Side-chain replacements in a nanobody against a MerR-type protein

The target is an HTH merR-type domain-containing protein: MTMASSSTAAESEAAGPGAPMMHIGQLAERSDMSLRTIRHYDETGLLRPSGRTEGGFRLYTERDLERLLVIRRMKPLGYTLEEMGEVLTIVDALGATTDPARAAGLRADLLRFADSAKERRARLERNLEWADEYIELLESL

The starting binder is a nanobody (VHH): QLQLVESGGGLVQAGGSMRLSCAASRNIFSAEVGWHRQAPGKQRELVAKIIDGKTDYADSVKGRFTISRDNTKNTVYLQMNSLKVEDTAVYYCAAKPLLLSEEYWGQGTQVTVSS

The site centers on a helical stretch of the target, where hydrophobic L69 and V70 lie among charged R63, E66, R67, R72 and R73. The binder also reaches target V91, the loop residue D32 and the N-terminal segment around M3. Numbering is sequential along each chain and follows no antibody scheme.

Every structure and effect on binding here is predicted by a model, and none is measured. Each trial is compared with the parent, the best design at that point.

Trial 1 combines S30→G in CDR1 with L99→R in CDR3. S30 hydrogen-bonds to target R73, while L99 nestles among target R63, E66, R67, V70 and V91, its backbone hydrogen-bonding to R63 and E66. Predicted affinity decreases. The model cannot place the variant reliably. An arginine may be unwelcome among the target's own, but either replacement could be responsible.

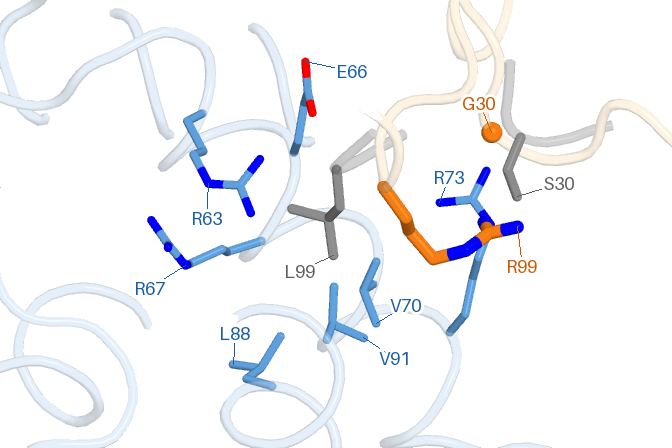
S30→G and L99→R overlaid on the parent's pose near target R63, R67, V70 and R73, with old side chains gray, new ones orange and target residues blue. Dashes in these pictures mark polar contacts in a single prediction; the discussion ignores those that don't recur across predictions.

Trial 2 makes E102→P in CDR3, where the glutamate has no lasting contact with the target. This is expected to hurt. No clear binding mode emerges, and the contacts don't explain why, though proline may restrict the loop's shape.

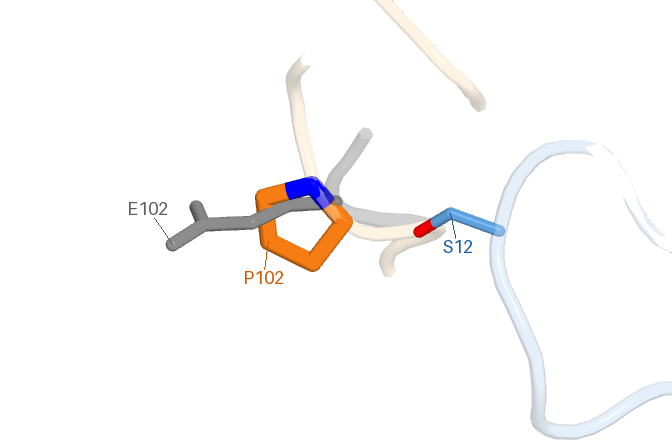
E102→P overlaid on the parent's pose, with target S12.

Trial 3 changes only the serine that bonds to target R73, with S30→E. Predicted affinity drops, and the binder's placement becomes uncertain. A salt bridge looks plausible on paper, but a nearby opposite charge is apparently not enough.

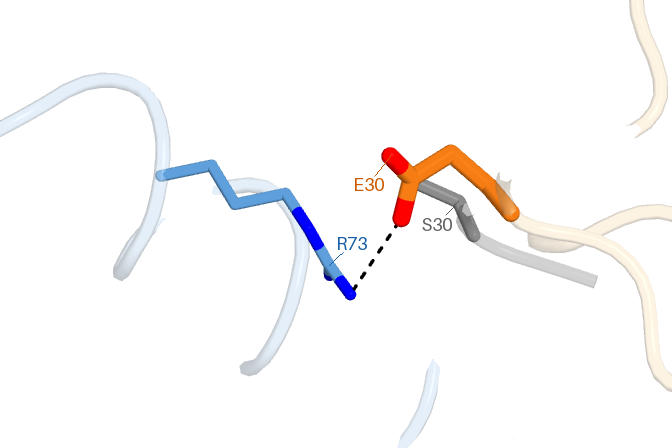
S30→E with target R73.

Trial 4 is L98→F, at a CDR3 leucine resting against target E66 and L69. The replacement is expected to hurt. There is no dependable complex to inspect, but a larger, rigid ring may fit poorly against the helix.

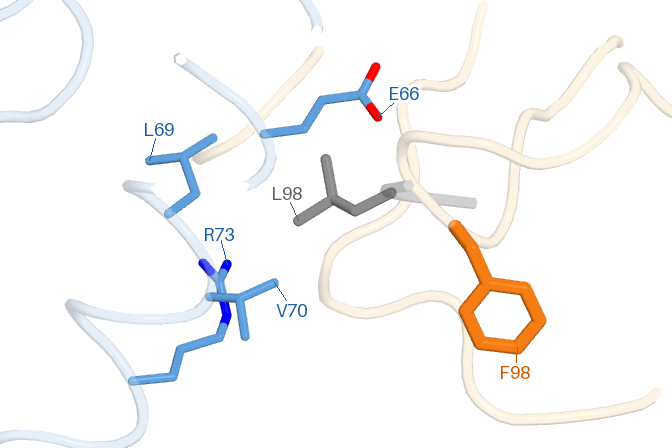
L98→F overlaid on the parent's pose, with target E66, L69, V70 and R73.

Trial 5 makes K96→R in CDR3, where the lysine touches target E13 and forms a salt bridge with E66. Predicted affinity increases greatly, and this becomes the parent. R96 keeps the bridge and leaves E13, while the binder shifts so that its F29 backbone hydrogen-bonds to target R73. Arginine's broad guanidinium group probably engages the carboxylate with better geometry.

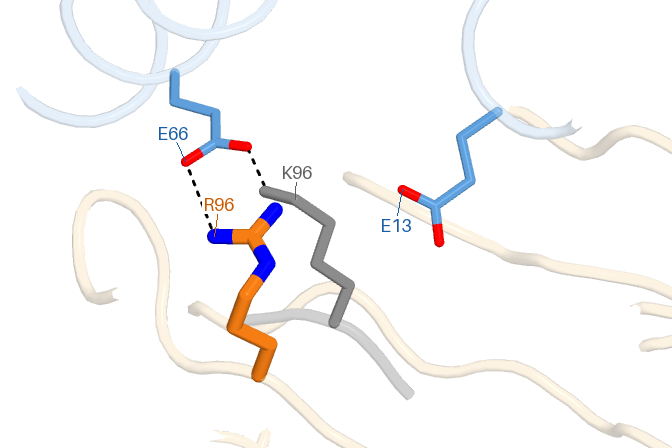
K96→R with target E13 and E66.

Trial 6, L99→E, replaces the leucine lying against target V70, V91 and their charged neighbors. It is expected to hurt badly, and the model finds no convincing arrangement. Burying a carboxylate beside valines and target E66 is probably costly.

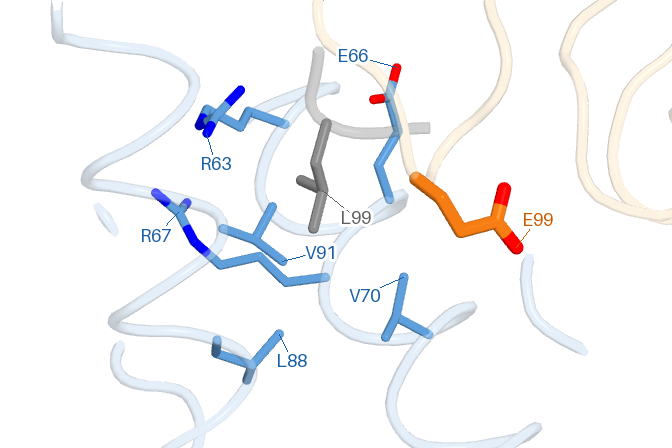
L99→E overlaid on the parent's pose, with target R63, E66, R67, V70 and V91.

Trial 7 pairs G53→K with K54→S in CDR2. G53 has no consistent partner, and K54 forms a salt bridge with target D32. The pair is expected to help, and both are carried forward. K53 takes over the bridge, while S54 grazes target R30. The binder moves, bringing its I51 against target E66 and its E32 close to that same acid. The positive charge may be better placed at 53, though neither replacement is tested alone.

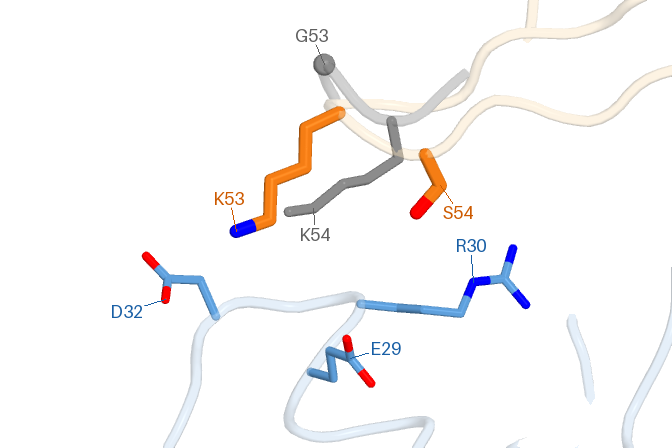
G53→K and K54→S with target E29, R30 and D32.

Trial 8 makes S54→A, at the serine just brushing target R30. Predicted affinity decreases, although alanine settles against R30 in a shifted pose. The serine hydroxyl may suit this polar neighbor better than a methyl group does.

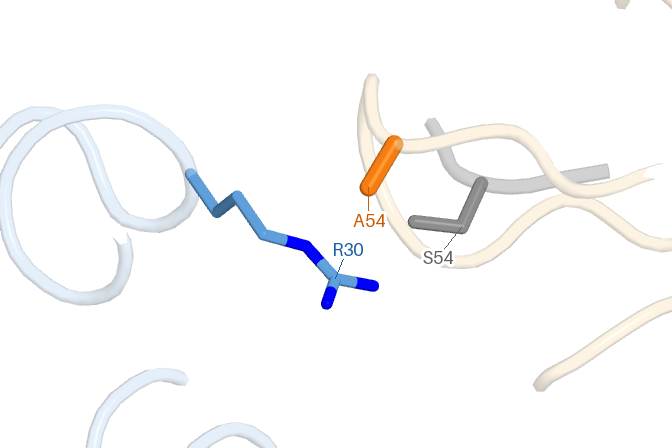
S54→A with target R30.

Trial 9 tries S30→M, again replacing the serine bonded to target R73. Predicted affinity increases, and M30 joins the parent. Methionine lies against target V70 and R73, and as the pose adjusts, binder F29 loses its bond to R73 and binder L98 loses contact with V70. A flexible, nonpolar chain reaching the valine seems to outweigh those losses.

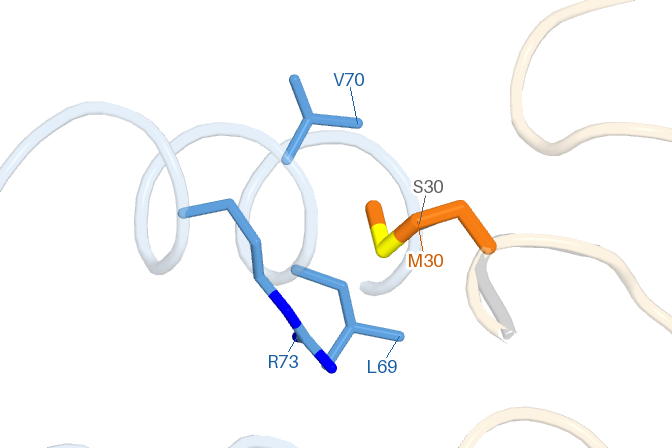
S30→M with target L69, V70 and R73, the old binder overlaid on the new pose.

Trial 10 is K53→R. In the current parent, the lysine hydrogen-bonds to the backbone of target E29 and leans on R30. Predicted affinity is essentially unchanged, so K53 stays. With the binder repositioned, arginine touches target D32 and forms a salt bridge with it, apparently an even trade.

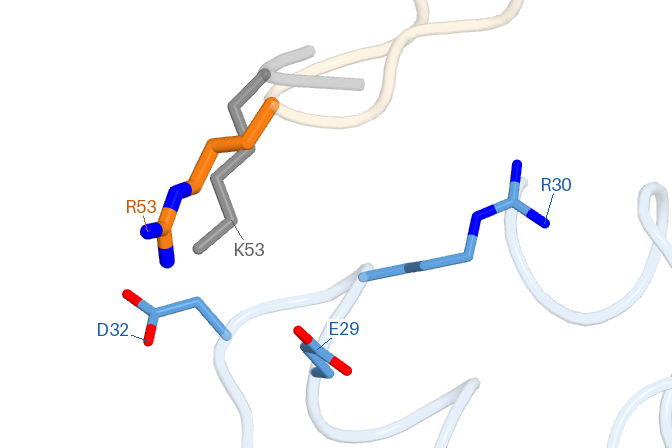
K53→R with target E29, R30 and D32.

Trial 11, R96→M, replaces the arginine paired with target E66. Predicted affinity falls sharply, leaving no well-defined complex. Methionine is long but uncharged, which suggests that this position needs a positive charge, with arginine supplying it better than lysine.

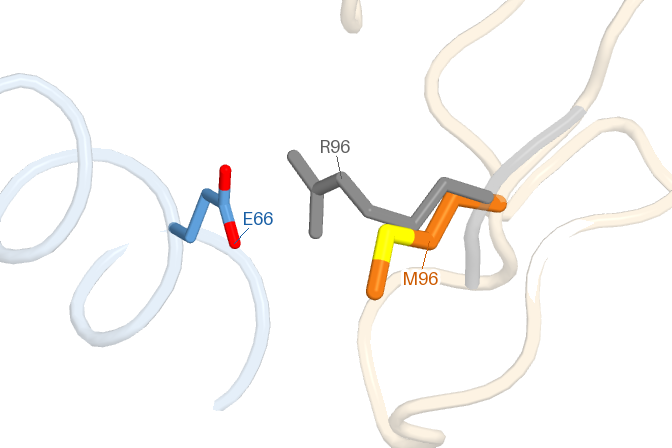
R96→M overlaid on the parent's pose, with target E66.

Trial 12 combines D52→G and S54→R in CDR2. D52 touches target L69 and forms salt bridges with R72 and R73, while S54 now hydrogen-bonds to target R30. Together they are expected to hurt severely, and the binder has no reliable placement. Losing the bridges and putting arginine beside arginine are both plausible causes that this trial cannot separate.

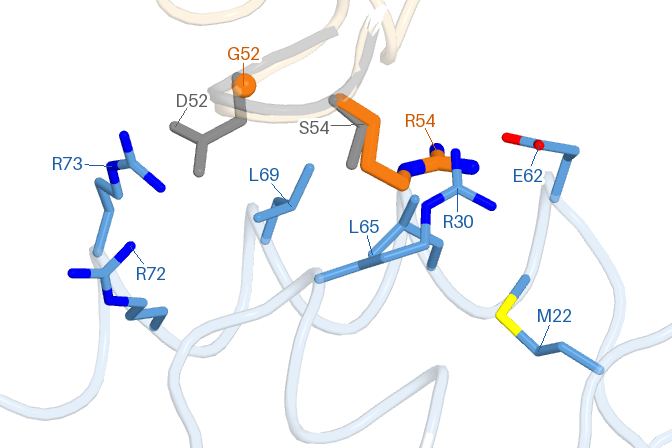
D52→G and S54→R overlaid on the parent's pose, with target R30, L69, R72 and R73.

Trial 13 makes M30→Q, where methionine covers target V70 and R73. This is expected to hurt. The pose shifts, and glutamine retains only the R73 contact. Since the side chains are similar in length, methionine's advantage probably comes from nonpolar contact with V70.

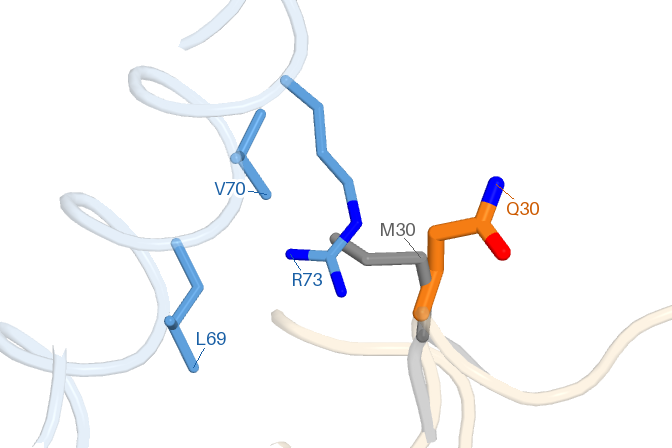
M30→Q with target L69, V70 and R73.

Trial 14, L99→W, changes the leucine seated among target R63, E66, R67, V70 and V91. Predicted affinity decreases steeply. Tryptophan still touches the valines but loses the rest, including the backbone hydrogen bonds, and binder K53 moves from target E29 and R30 to D32. The bulky indole probably keeps the loop from seating fully.

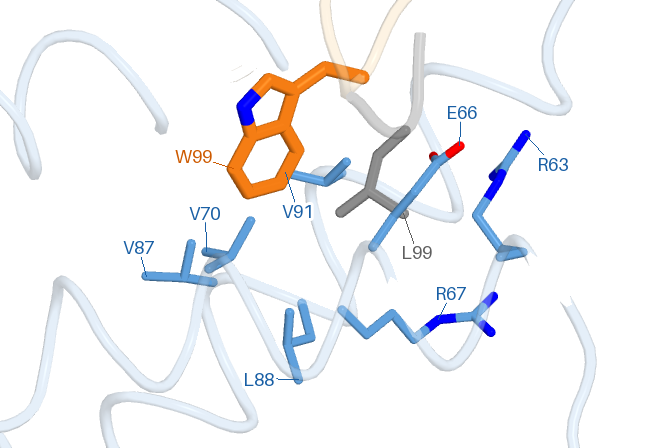
L99→W with target R63, E66, R67, V70 and V91.

Trial 15 pairs E32→V in CDR1 with K49→V in CDR2. Binder E32 sits near target E66, and K49, which initially touched target M3, now has no stable contact. Predicted affinity increases, and both valines are kept. V32 meets target M1 and V49 meets M3. In the adjusted pose, binder L46 and D56 also touch M3, and binder L98 regains target V70. Relief of charge repulsion and a nonpolar surface for the methionines may both contribute, in unknown shares.

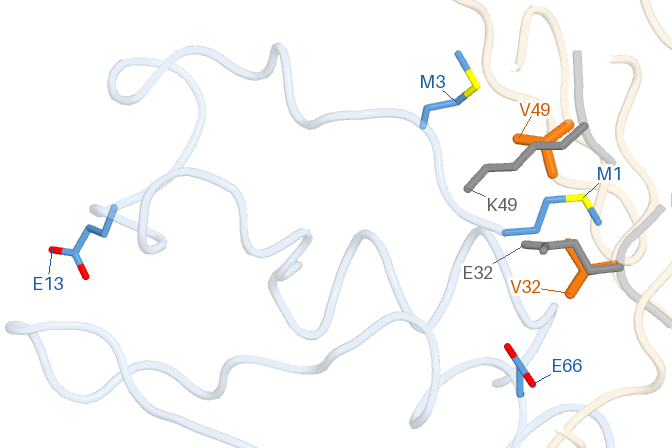
E32→V and K49→V with target M1, M3, E13 and E66.

Trial 16 is L99→Q, with the leucine still in its niche between target R63, E66, R67, V70 and V91. It is expected to hurt a great deal, and the model cannot settle on a complex. Glutamine is neutral and near leucine in size, so polarity is the likely problem.

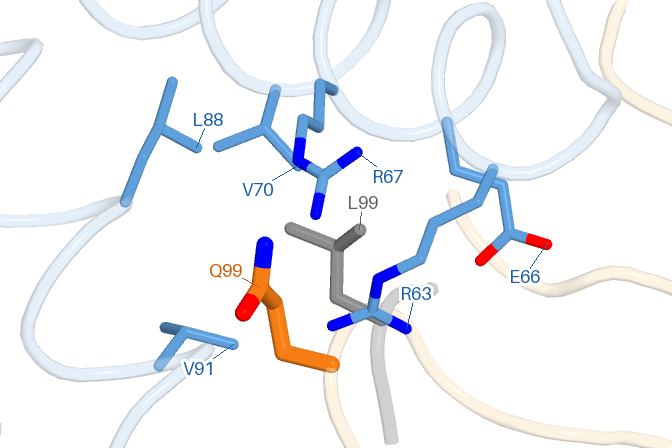
L99→Q overlaid on the parent's pose, with target R63, E66, R67, V70 and V91.

Trial 17 combines I51→E in CDR2 with L98→R in CDR3. I51 rests on target L65 and L69, and L98 on target E66, L69 and V70. Predicted affinity decreases greatly, with no trustworthy pose. Both replacements bring charge onto a hydrophobic patch, so either or both could be the cause.

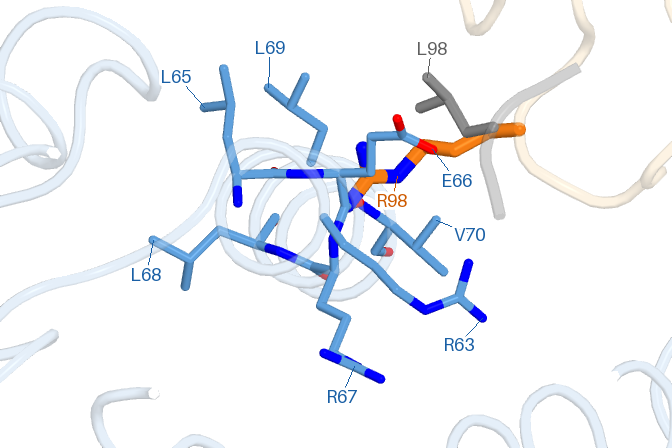
L98→R overlaid on the parent's pose, with target L65, E66, L69 and V70.

The best design comes from trial 15 and carries S30→M, E32→V, K49→V, G53→K, K54→S and K96→R. Its interface is modelled with confidence, and its predicted affinity is far above that of the start.

Its sequence is: QLQLVESGGGLVQAGGSMRLSCAASRNIFMAVVGWHRQAPGKQRELVAVIIDKSTDYADSVKGRFTISRDNTKNTVYLQMNSLKVEDTAVYYCAARPLLLSEEYWGQGTQVTVSS

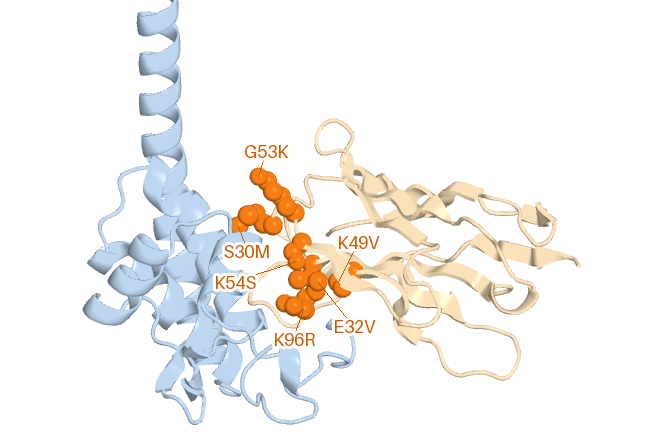
The whole final complex, with the target pale blue, the binder pale orange and side chains that differ from the start as orange spheres.

Against this target, the predictions favor a nonpolar center bordered by matched charges. Binder M30, I51, L98 and L99 cover target L65, L69, V70 and V91. Position 99 prefers leucine to every charged, polar or bulkier alternative tried, and position 30 does best with methionine. Around that center, the favored design has arginine at 96 for target E66, aspartate at 52 for target R72 and R73, lysine or arginine at 53 near target D32, and serine at 54 for target R30. Valines at binder 32 and 49, tested only together, join framework L46 in receiving the target's N-terminal methionines.

The predictions argue against putting charge on the hydrophobic patch, aromatic bulk at 98 or 99, or a neutral residue at 96. They also disfavor proline at 102, even though that position has no steady contact in the starting design.